A binder for this site on a PadR family transcriptional regulator from a Candidatus Aenigmatarchaeota archaeon has to deal with two kinds of chemistry. The mostly helical surface presents leucines and aromatic rings, which are costly to leave in water, alongside lysines and arginines, which are costly to bury without a partner.

The target sequence is: MKVEEGYMTNLTKFYMVVLLRERPKHGYELIEELGRRTGKKPSAGQIYPLLRNLERKKFVVAETKGTKGKVKKVYSLTHEGRKLSSSLLGRFSDLLTTAIQQKLKTCAHCECEIYRGAYRGKIGKKILNFCCRSCAASYHHA

The starting design, a 63-residue minibinder with three helices, is: SLFEGLSREQAILSAMLIAGLQQFSDDPPEERREDFAEAMRIARSAGNEKLIEFIEEMERESQ

The predicted pose of the binder on its target:
Amino acid sequence: MKVEEGYMTNLTKFYMVVLLRERPKHGYELIEELGRRTGKKPSAGQIYPLLRNLERKKFVVAETKGTKGKVKKVYSLTHEGRKLSSSLLGRFSDLLTTAIQQKLKTCAHCECEIYRGAYRGKIGKKILNFCCRSCAASYHHA
Amino acid sequence: SLFEGLSREQAILSAMLIAGLQQFSDDPPEERREDFAEAMRIARSAGNEKLIEFIEEMERESQ
Repeated sequence: MKVEEGYMTNLTKFYMVVLLRERPKHGYELIEELGRRTGKKPSAGQIYPLLRNLERKKFVVAETKGTKGKVKKVYSLTHEGRKLSSSLLGRFSDLLTTAIQQKLKTCAHCECEIYRGAYRGKIGKKILNFCCRSCAASYHHA
Repeated sequence: SLFEGLSREQAILSAMLIAGLQQFSDDPPEERREDFAEAMRIARSAGNEKLIEFIEEMERESQ
């Protein structure tokens, strides 16, 4: 329960930054779009504290916009917020690329993750992935 | 053993987010140290060398 809640909070924070990189947005737009991206709408009580934190650290700025008594805050990334998020997204991209490659292939013998150059061995009618020829040769059909 | 209630992939992503989002954090130093320790525990349990290096970098940068 507590672990899953922490995971969802961090995922929400991450996607909020991603959404603000696209363009400035109102708080309600963030709530709606986060719901679409994460599968569960966050509450106002979850979002506005995160926005205040980012504003205090000068990664986000809130501007009051509107006319005719319809005034809403619009949030956007500052230069520093954009710079930091670009650096972080680059590092996340590298880590995710590695994880995707690992997910696609594991050695059938030793269960190690195969990053590149999987050796494919034919065992019966199946073609299995191995990290090296030695593992393919050692494979025991149990 | 993986993180309770999360798949291996979710646990890895969770550790990534815990460490990487510290740059946006106002948490007290003790809570941040606990967060980095938790991220590291997950990364070592998963045997993910790149994630271990990333967490170490994030911790240094949050000094």

All structures and outcomes here come from prediction, and none has been measured in an experiment.

The first candidate changes the binder's Glu4 to Phe, Leu21 to Trp and Phe24 to Val, and scores far below the starting design. Glu4, in the opening loop, only grazes the target's Val3. On helix 1, Leu21 rests against the target's Asn10 and Lys13, and Phe24 against its Leu54, Phe59 and Leu84. Valine would plausibly underfill that hydrophobic patch, but the variant has no reliable pose, and the three changes cannot be separated.

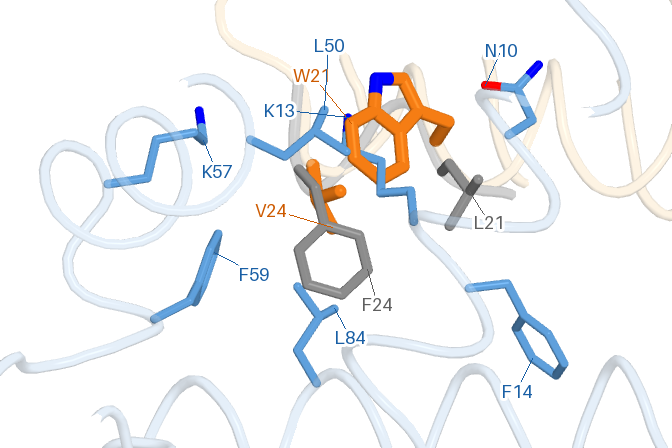
Phe24 to Val and Leu21 to Trp, overlaid on the earlier pose near target Asn10, Lys13, Phe59 and Leu84, with old side chains gray, new ones orange and target residues blue. In every panel, a dashed line is a polar contact in that particular model; the text counts only contacts that most of the models share.

On helix 3, changing Lys50 to Phe, Leu51 to Trp and Glu57 to Asp is predicted to weaken binding. Originally Lys50 lies against the target's Thr98, while Leu51 and Glu57 just reach its Leu95 and Arg91. The model cannot place this variant with confidence, so the cause stays open.

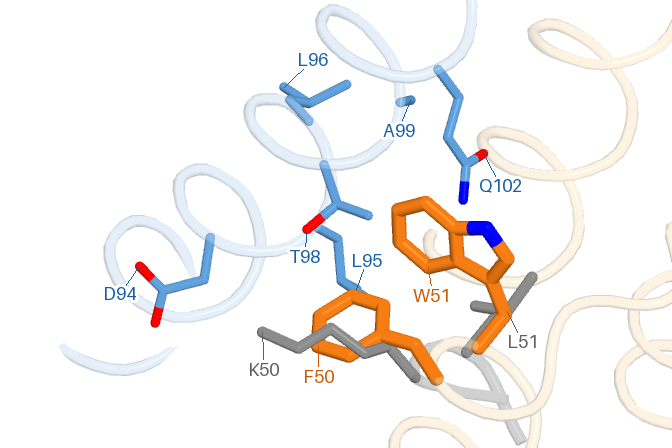
Lys50 to Phe and Leu51 to Trp, overlaid on the earlier pose near target Leu95, Thr98 and Ala99.

For Phe3 to Tyr, Glu9 to Trp and Ser25 to Glu together, the predicted effect is negative. Phe3, in the opening loop, skims the target's Val3. Glu9 on helix 1 forms a salt bridge with the target's Lys103, and Ser25, just past that helix, makes a backbone hydrogen bond to its Lys57. Tryptophan cannot keep the salt bridge, but without a trustworthy pose no single change can be blamed.

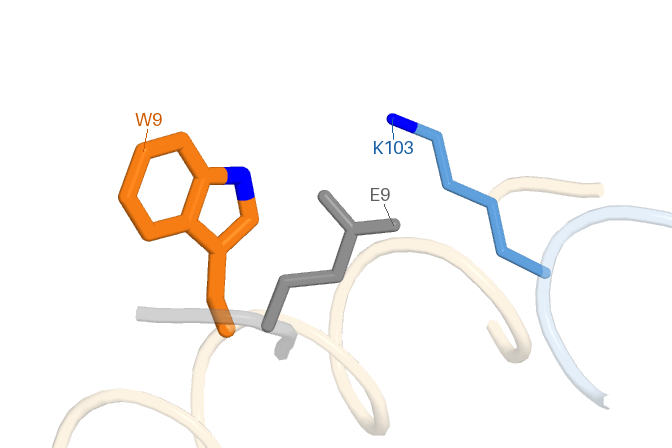
Glu9 to Trp, overlaid on the earlier pose beside target Lys103.

Phe24 to Trp, on its own, scores level with the starting design. The indole keeps the target's Leu54, Phe59 and Leu84 and adds Val17 and Leu88, while the binder's Asp26 loses contact with the target's Lys57. The patch seems to accept a larger ring without rewarding it, and Phe24 stays.

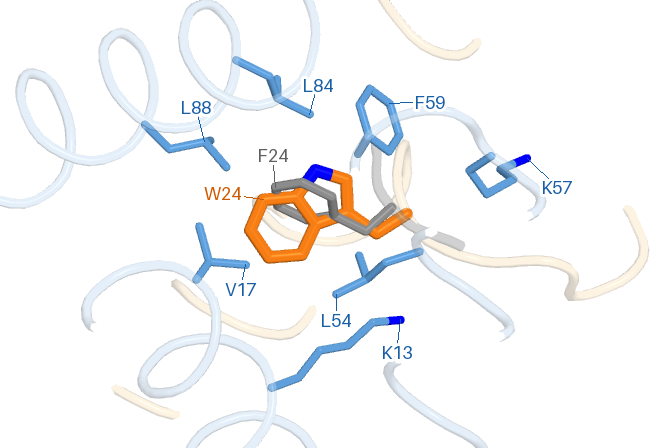
Phe24 to Trp among target Val17, Leu54, Phe59, Leu84 and Leu88.

Asn48 to Phe, in the loop before helix 3, is predicted to strengthen binding. The asparagine has no lasting partner, whereas the ring settles onto the target's Leu95, Thr98 and Ala99. Covering this largely nonpolar surface probably outweighs the loss of contact between the binder's Leu6 and the target's Tyr7. This becomes the best design so far.

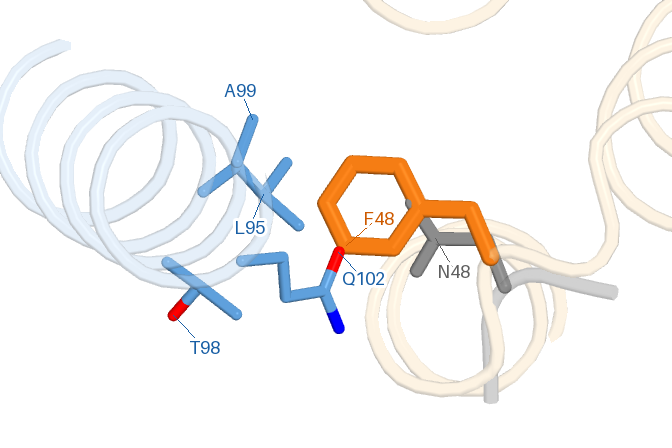
Asn48 to Phe beside target Leu95, Thr98, Ala99 and Gln102.

Changing Glu61 to Leu, near the end of helix 3, is computed to be favorable and is carried forward. The contacts do not explain it: a salt bridge with the target's Arg91 disappears, leucine finds no steady partner, and the binder's Phe54 and Met58 lose the target's Leu88 and Arg91, respectively.

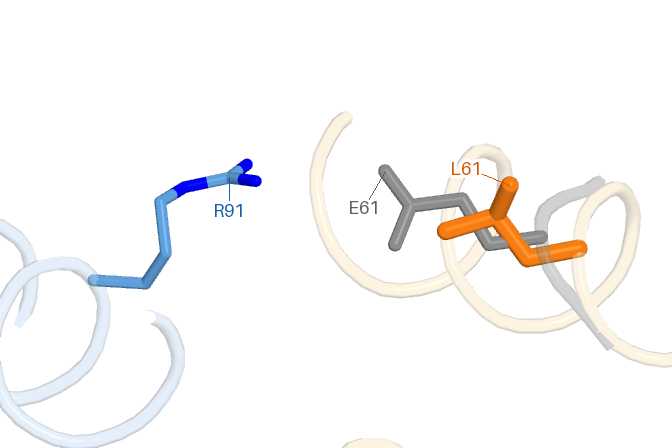
Glu61 to Leu near target Arg91.

Asp27 to Tyr, in the loop after helix 1, scores below the best design so far. Neither side chain holds a steady contact with the target, so the interface offers no clear reason. Asp27 is retained.

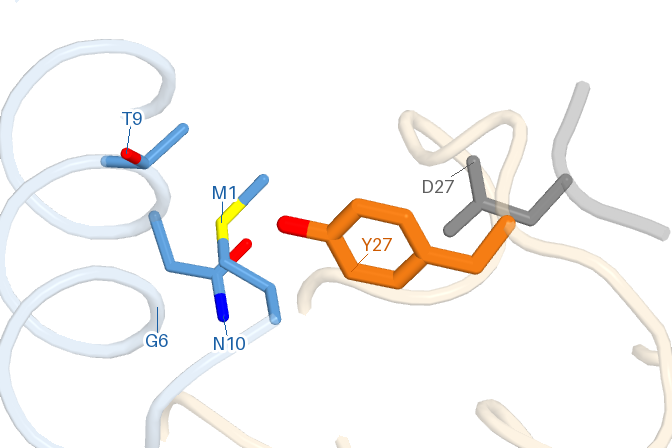
Asp27 to Tyr near target Met1, Gly6, Thr9 and Asn10.

Combining Gln23 to Pro, Ser45 to Glu and Phe48 to Asn is predicted to diminish binding sharply, and no dependable pose emerges. Gln23 had rested on the target's Leu84, while Ser45 on helix 2 had no regular partner. Proline may disrupt helix 1, and asparagine removes the ring covering the target's Leu95, Thr98 and Ala99, but their shares are unknown.

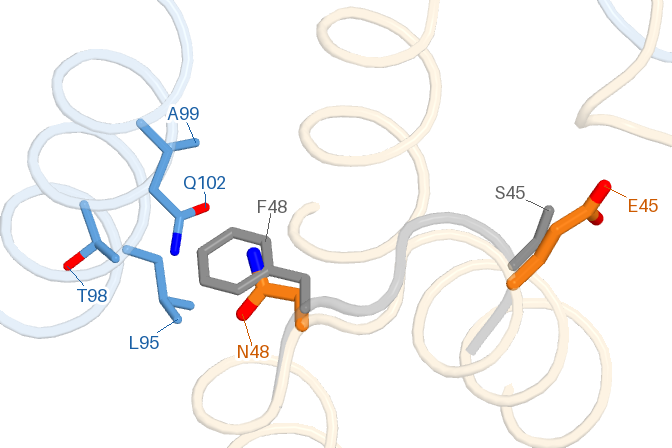
Phe48 to Asn and Ser45 to Glu, with target Leu95, Thr98, Ala99 and Gln102.

Shortening Glu9 to Asp leaves predicted binding about the same. The salt bridge with the target's Lys103 is lost and nothing replaces it, suggesting that this ion pair contributes little. Glu9 remains.

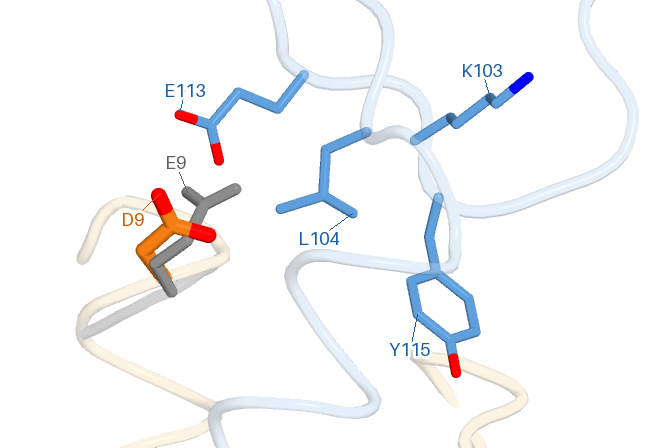
Glu9 to Asp near target Lys103, Glu113 and Tyr115.

Leu6 to Met, in the opening loop, is computed to be neutral and is set aside. Leucine contacts the target's Val3 and Tyr7 in the current model, while methionine holds neither, and the binder's Lys50 loses a hydrogen bond to the target's Thr98. These contacts appear dispensable.

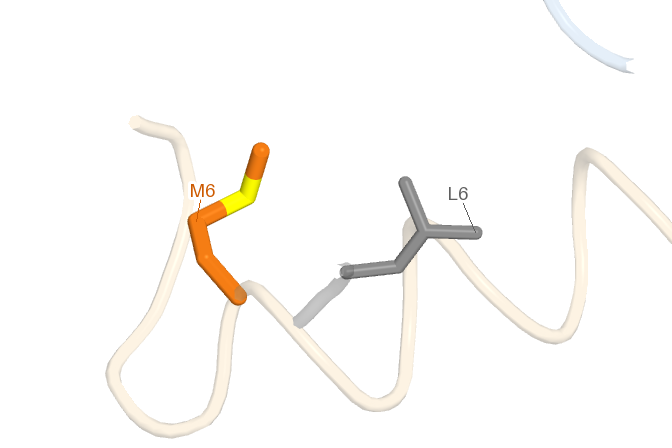
Leu6 to Met, with the old binder overlaid on the new pose and no target residue close enough to draw.

With Met16 to Phe on helix 1, the predicted effect is strongly negative. Methionine fits against the target's Phe92, Leu95 and Leu96, and the ring misses Leu96. The pose shifts: the binder's Leu13 and Leu21 find new partners, but helix 1 gives up contacts with the target's Tyr7 and Asn10. A flexible side chain probably fits here in a way that a rigid ring cannot.

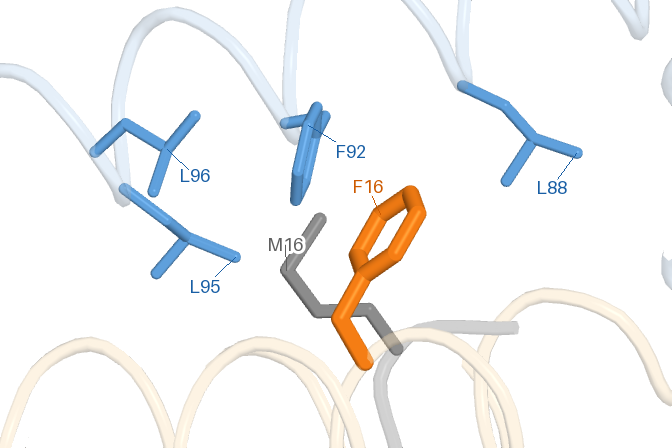
Met16 to Phe among target Leu88, Phe92, Leu95 and Leu96.

Gly20 to Ser, one helical turn along, scores far below the best design so far. Glycine sits just within reach of the target's Leu88 and Phe92, and serine presses on Phe92. The binder's Leu13 gains that ring, but its Phe54 loses it, and hydrogen bonds to the target's Lys57 and Thr98 disappear. Even a small polar side chain seems to crowd this closely fitted, nonpolar spot.

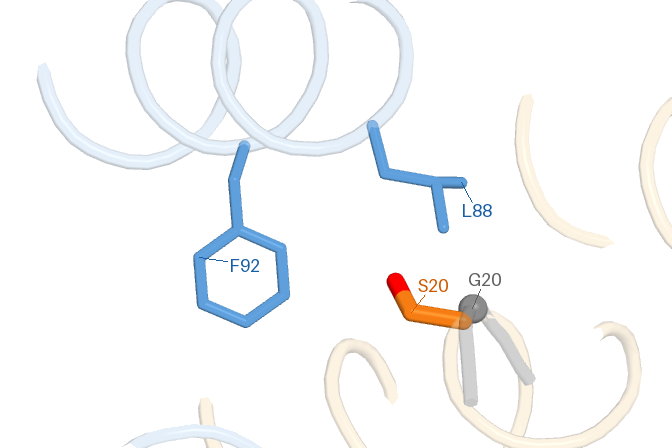
Gly20 to Ser facing target Leu88 and Phe92.

Replacing Leu21 with Tyr is predicted to boost binding. Position 21 keeps the target's Lys13 and trades Asn10 for Phe14, which the binder's Phe24 now also reaches. This aromatic cluster plausibly more than offsets losing the binder's Lys50 hydrogen bond to the target's Thr98. Tyr21 joins the best design so far.

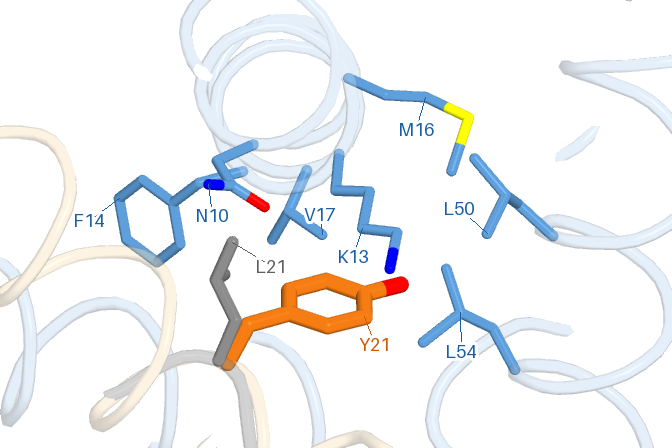
Leu21 to Tyr beside target Asn10, Lys13 and Phe14.

On this background, Asp27 to Tyr makes no appreciable difference to predicted binding. Aspartate brushes the target's Asn53, and tyrosine brushes Lys13, Leu50 and Asn53 without settling on any. The change is not kept.

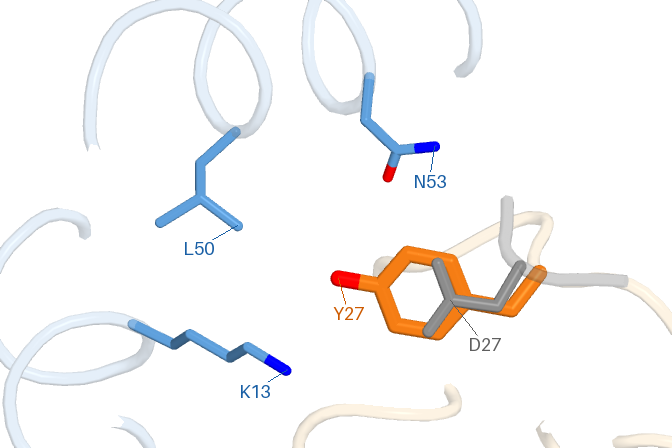
Asp27 to Tyr near target Lys13, Leu50 and Asn53.

Making Tyr21 to Leu, Asp27 to Tyr and Asp35 to Met together scores above the best design so far, and all three are carried forward. The pose shifts, and Leu21 meets the target's Asn10, Leu11, Phe14 and Phe92, where tyrosine had Lys13 and Phe14. Tyr27 lies on the target's Gly6, and Met35 on helix 2 covers its Val3 and Gly6, where aspartate had no stable contact. The binder's Leu2 and Phe3 engage the same target helix as its Leu6 and Gln10 let go. Broader nonpolar coverage may explain the gain, though no one change can take the credit.

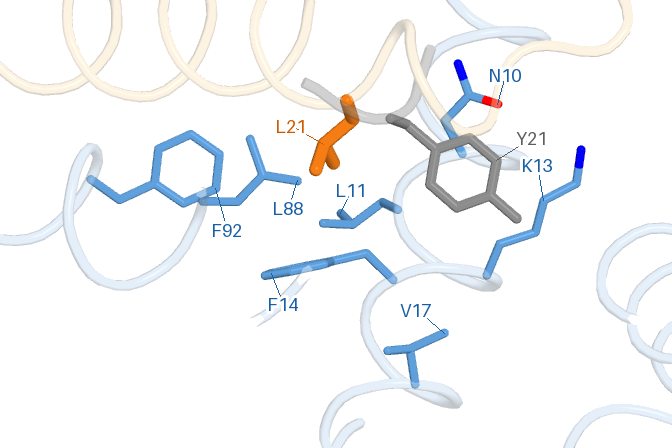
Tyr21 to Leu among target Asn10, Leu11, Lys13, Phe14 and Phe92.

Reverting Phe48 to Asn, this time alone, is computed to be strongly unfavorable. The ring spans the target's Leu95, Thr98, Ala99 and Gln102, and asparagine holds none of them. This isolates the value of Phe48, which stays.

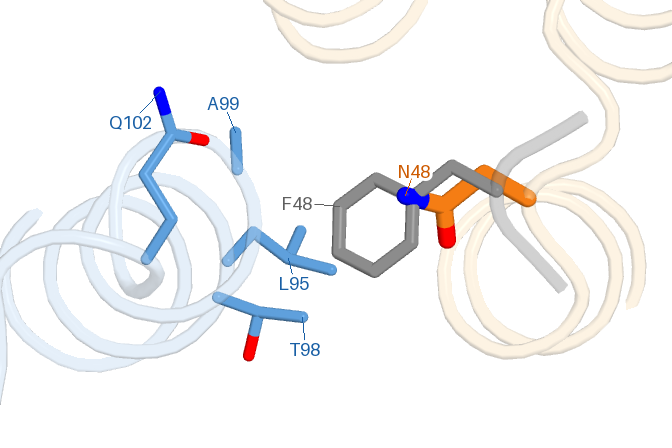
Phe48 to Asn beside target Leu95, Thr98, Ala99 and Gln102.

Phe48 to Tyr scores about even with the best design so far and is not adopted. Tyrosine keeps the target's Leu95 and Thr98 and hydrogen bonds to the Leu95 backbone, but gives up Ala99 and Gln102. The binder's Glu31 also gains a hydrogen bond to the backbone of the target's Met1. The ring seems to matter more than the hydroxyl.

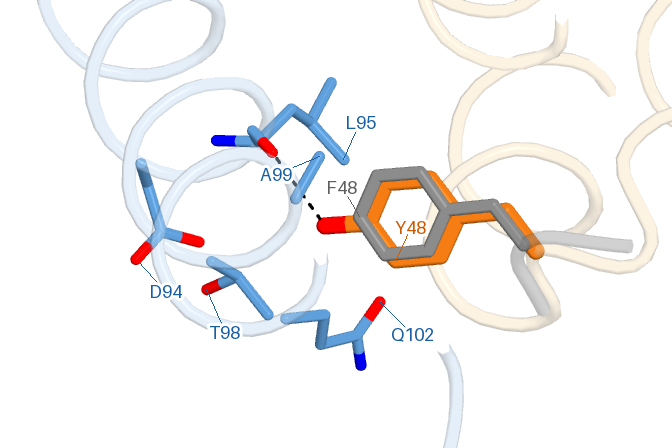
Phe48 to Tyr near target Leu95, Thr98, Ala99 and Gln102.

The best design overall therefore carries Asp27 to Tyr, Asp35 to Met, Asn48 to Phe and Glu61 to Leu. It scores far above the start, with a confidently predicted interface.

Its sequence is: SLFEGLSREQAILSAMLIAGLQQFSDYPPEERREMFAEAMRIARSAGFEKLIEFIEEMERLSQ

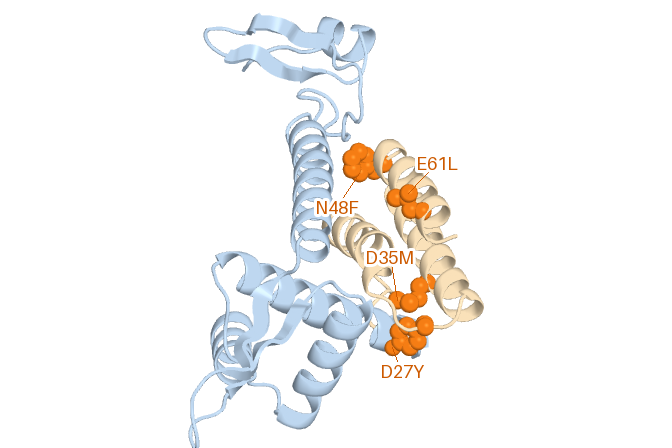
The whole final complex, with the target pale blue, the binder pale orange and side chains that differ from the start as orange spheres.

For this target, the predictions favor a hydrophobic face on binder helix 1: flexible Met16 against the target's Phe92, Leu95 and Leu96, glycine at 20, and Phe or Trp at 24 against its Leu54, Phe59 and Leu84. Binder position 21 takes leucine or tyrosine near the target's Phe14, depending on the pose. They also favor Phe or Tyr at 48 over the target's Leu95 and Thr98, with the binder's Phe54 sitting nearby on the target's Phe92 and Leu95. Tyr27 and Met35 cover the target's first helix, but are supported only as a package with Leu21. The salt bridges tested individually, to the target's Lys103 and Arg91, look expendable. The choices to avoid, by these predictions, are phenylalanine at 16, even a side chain as small as serine at 20, and asparagine in place of the ring at 48.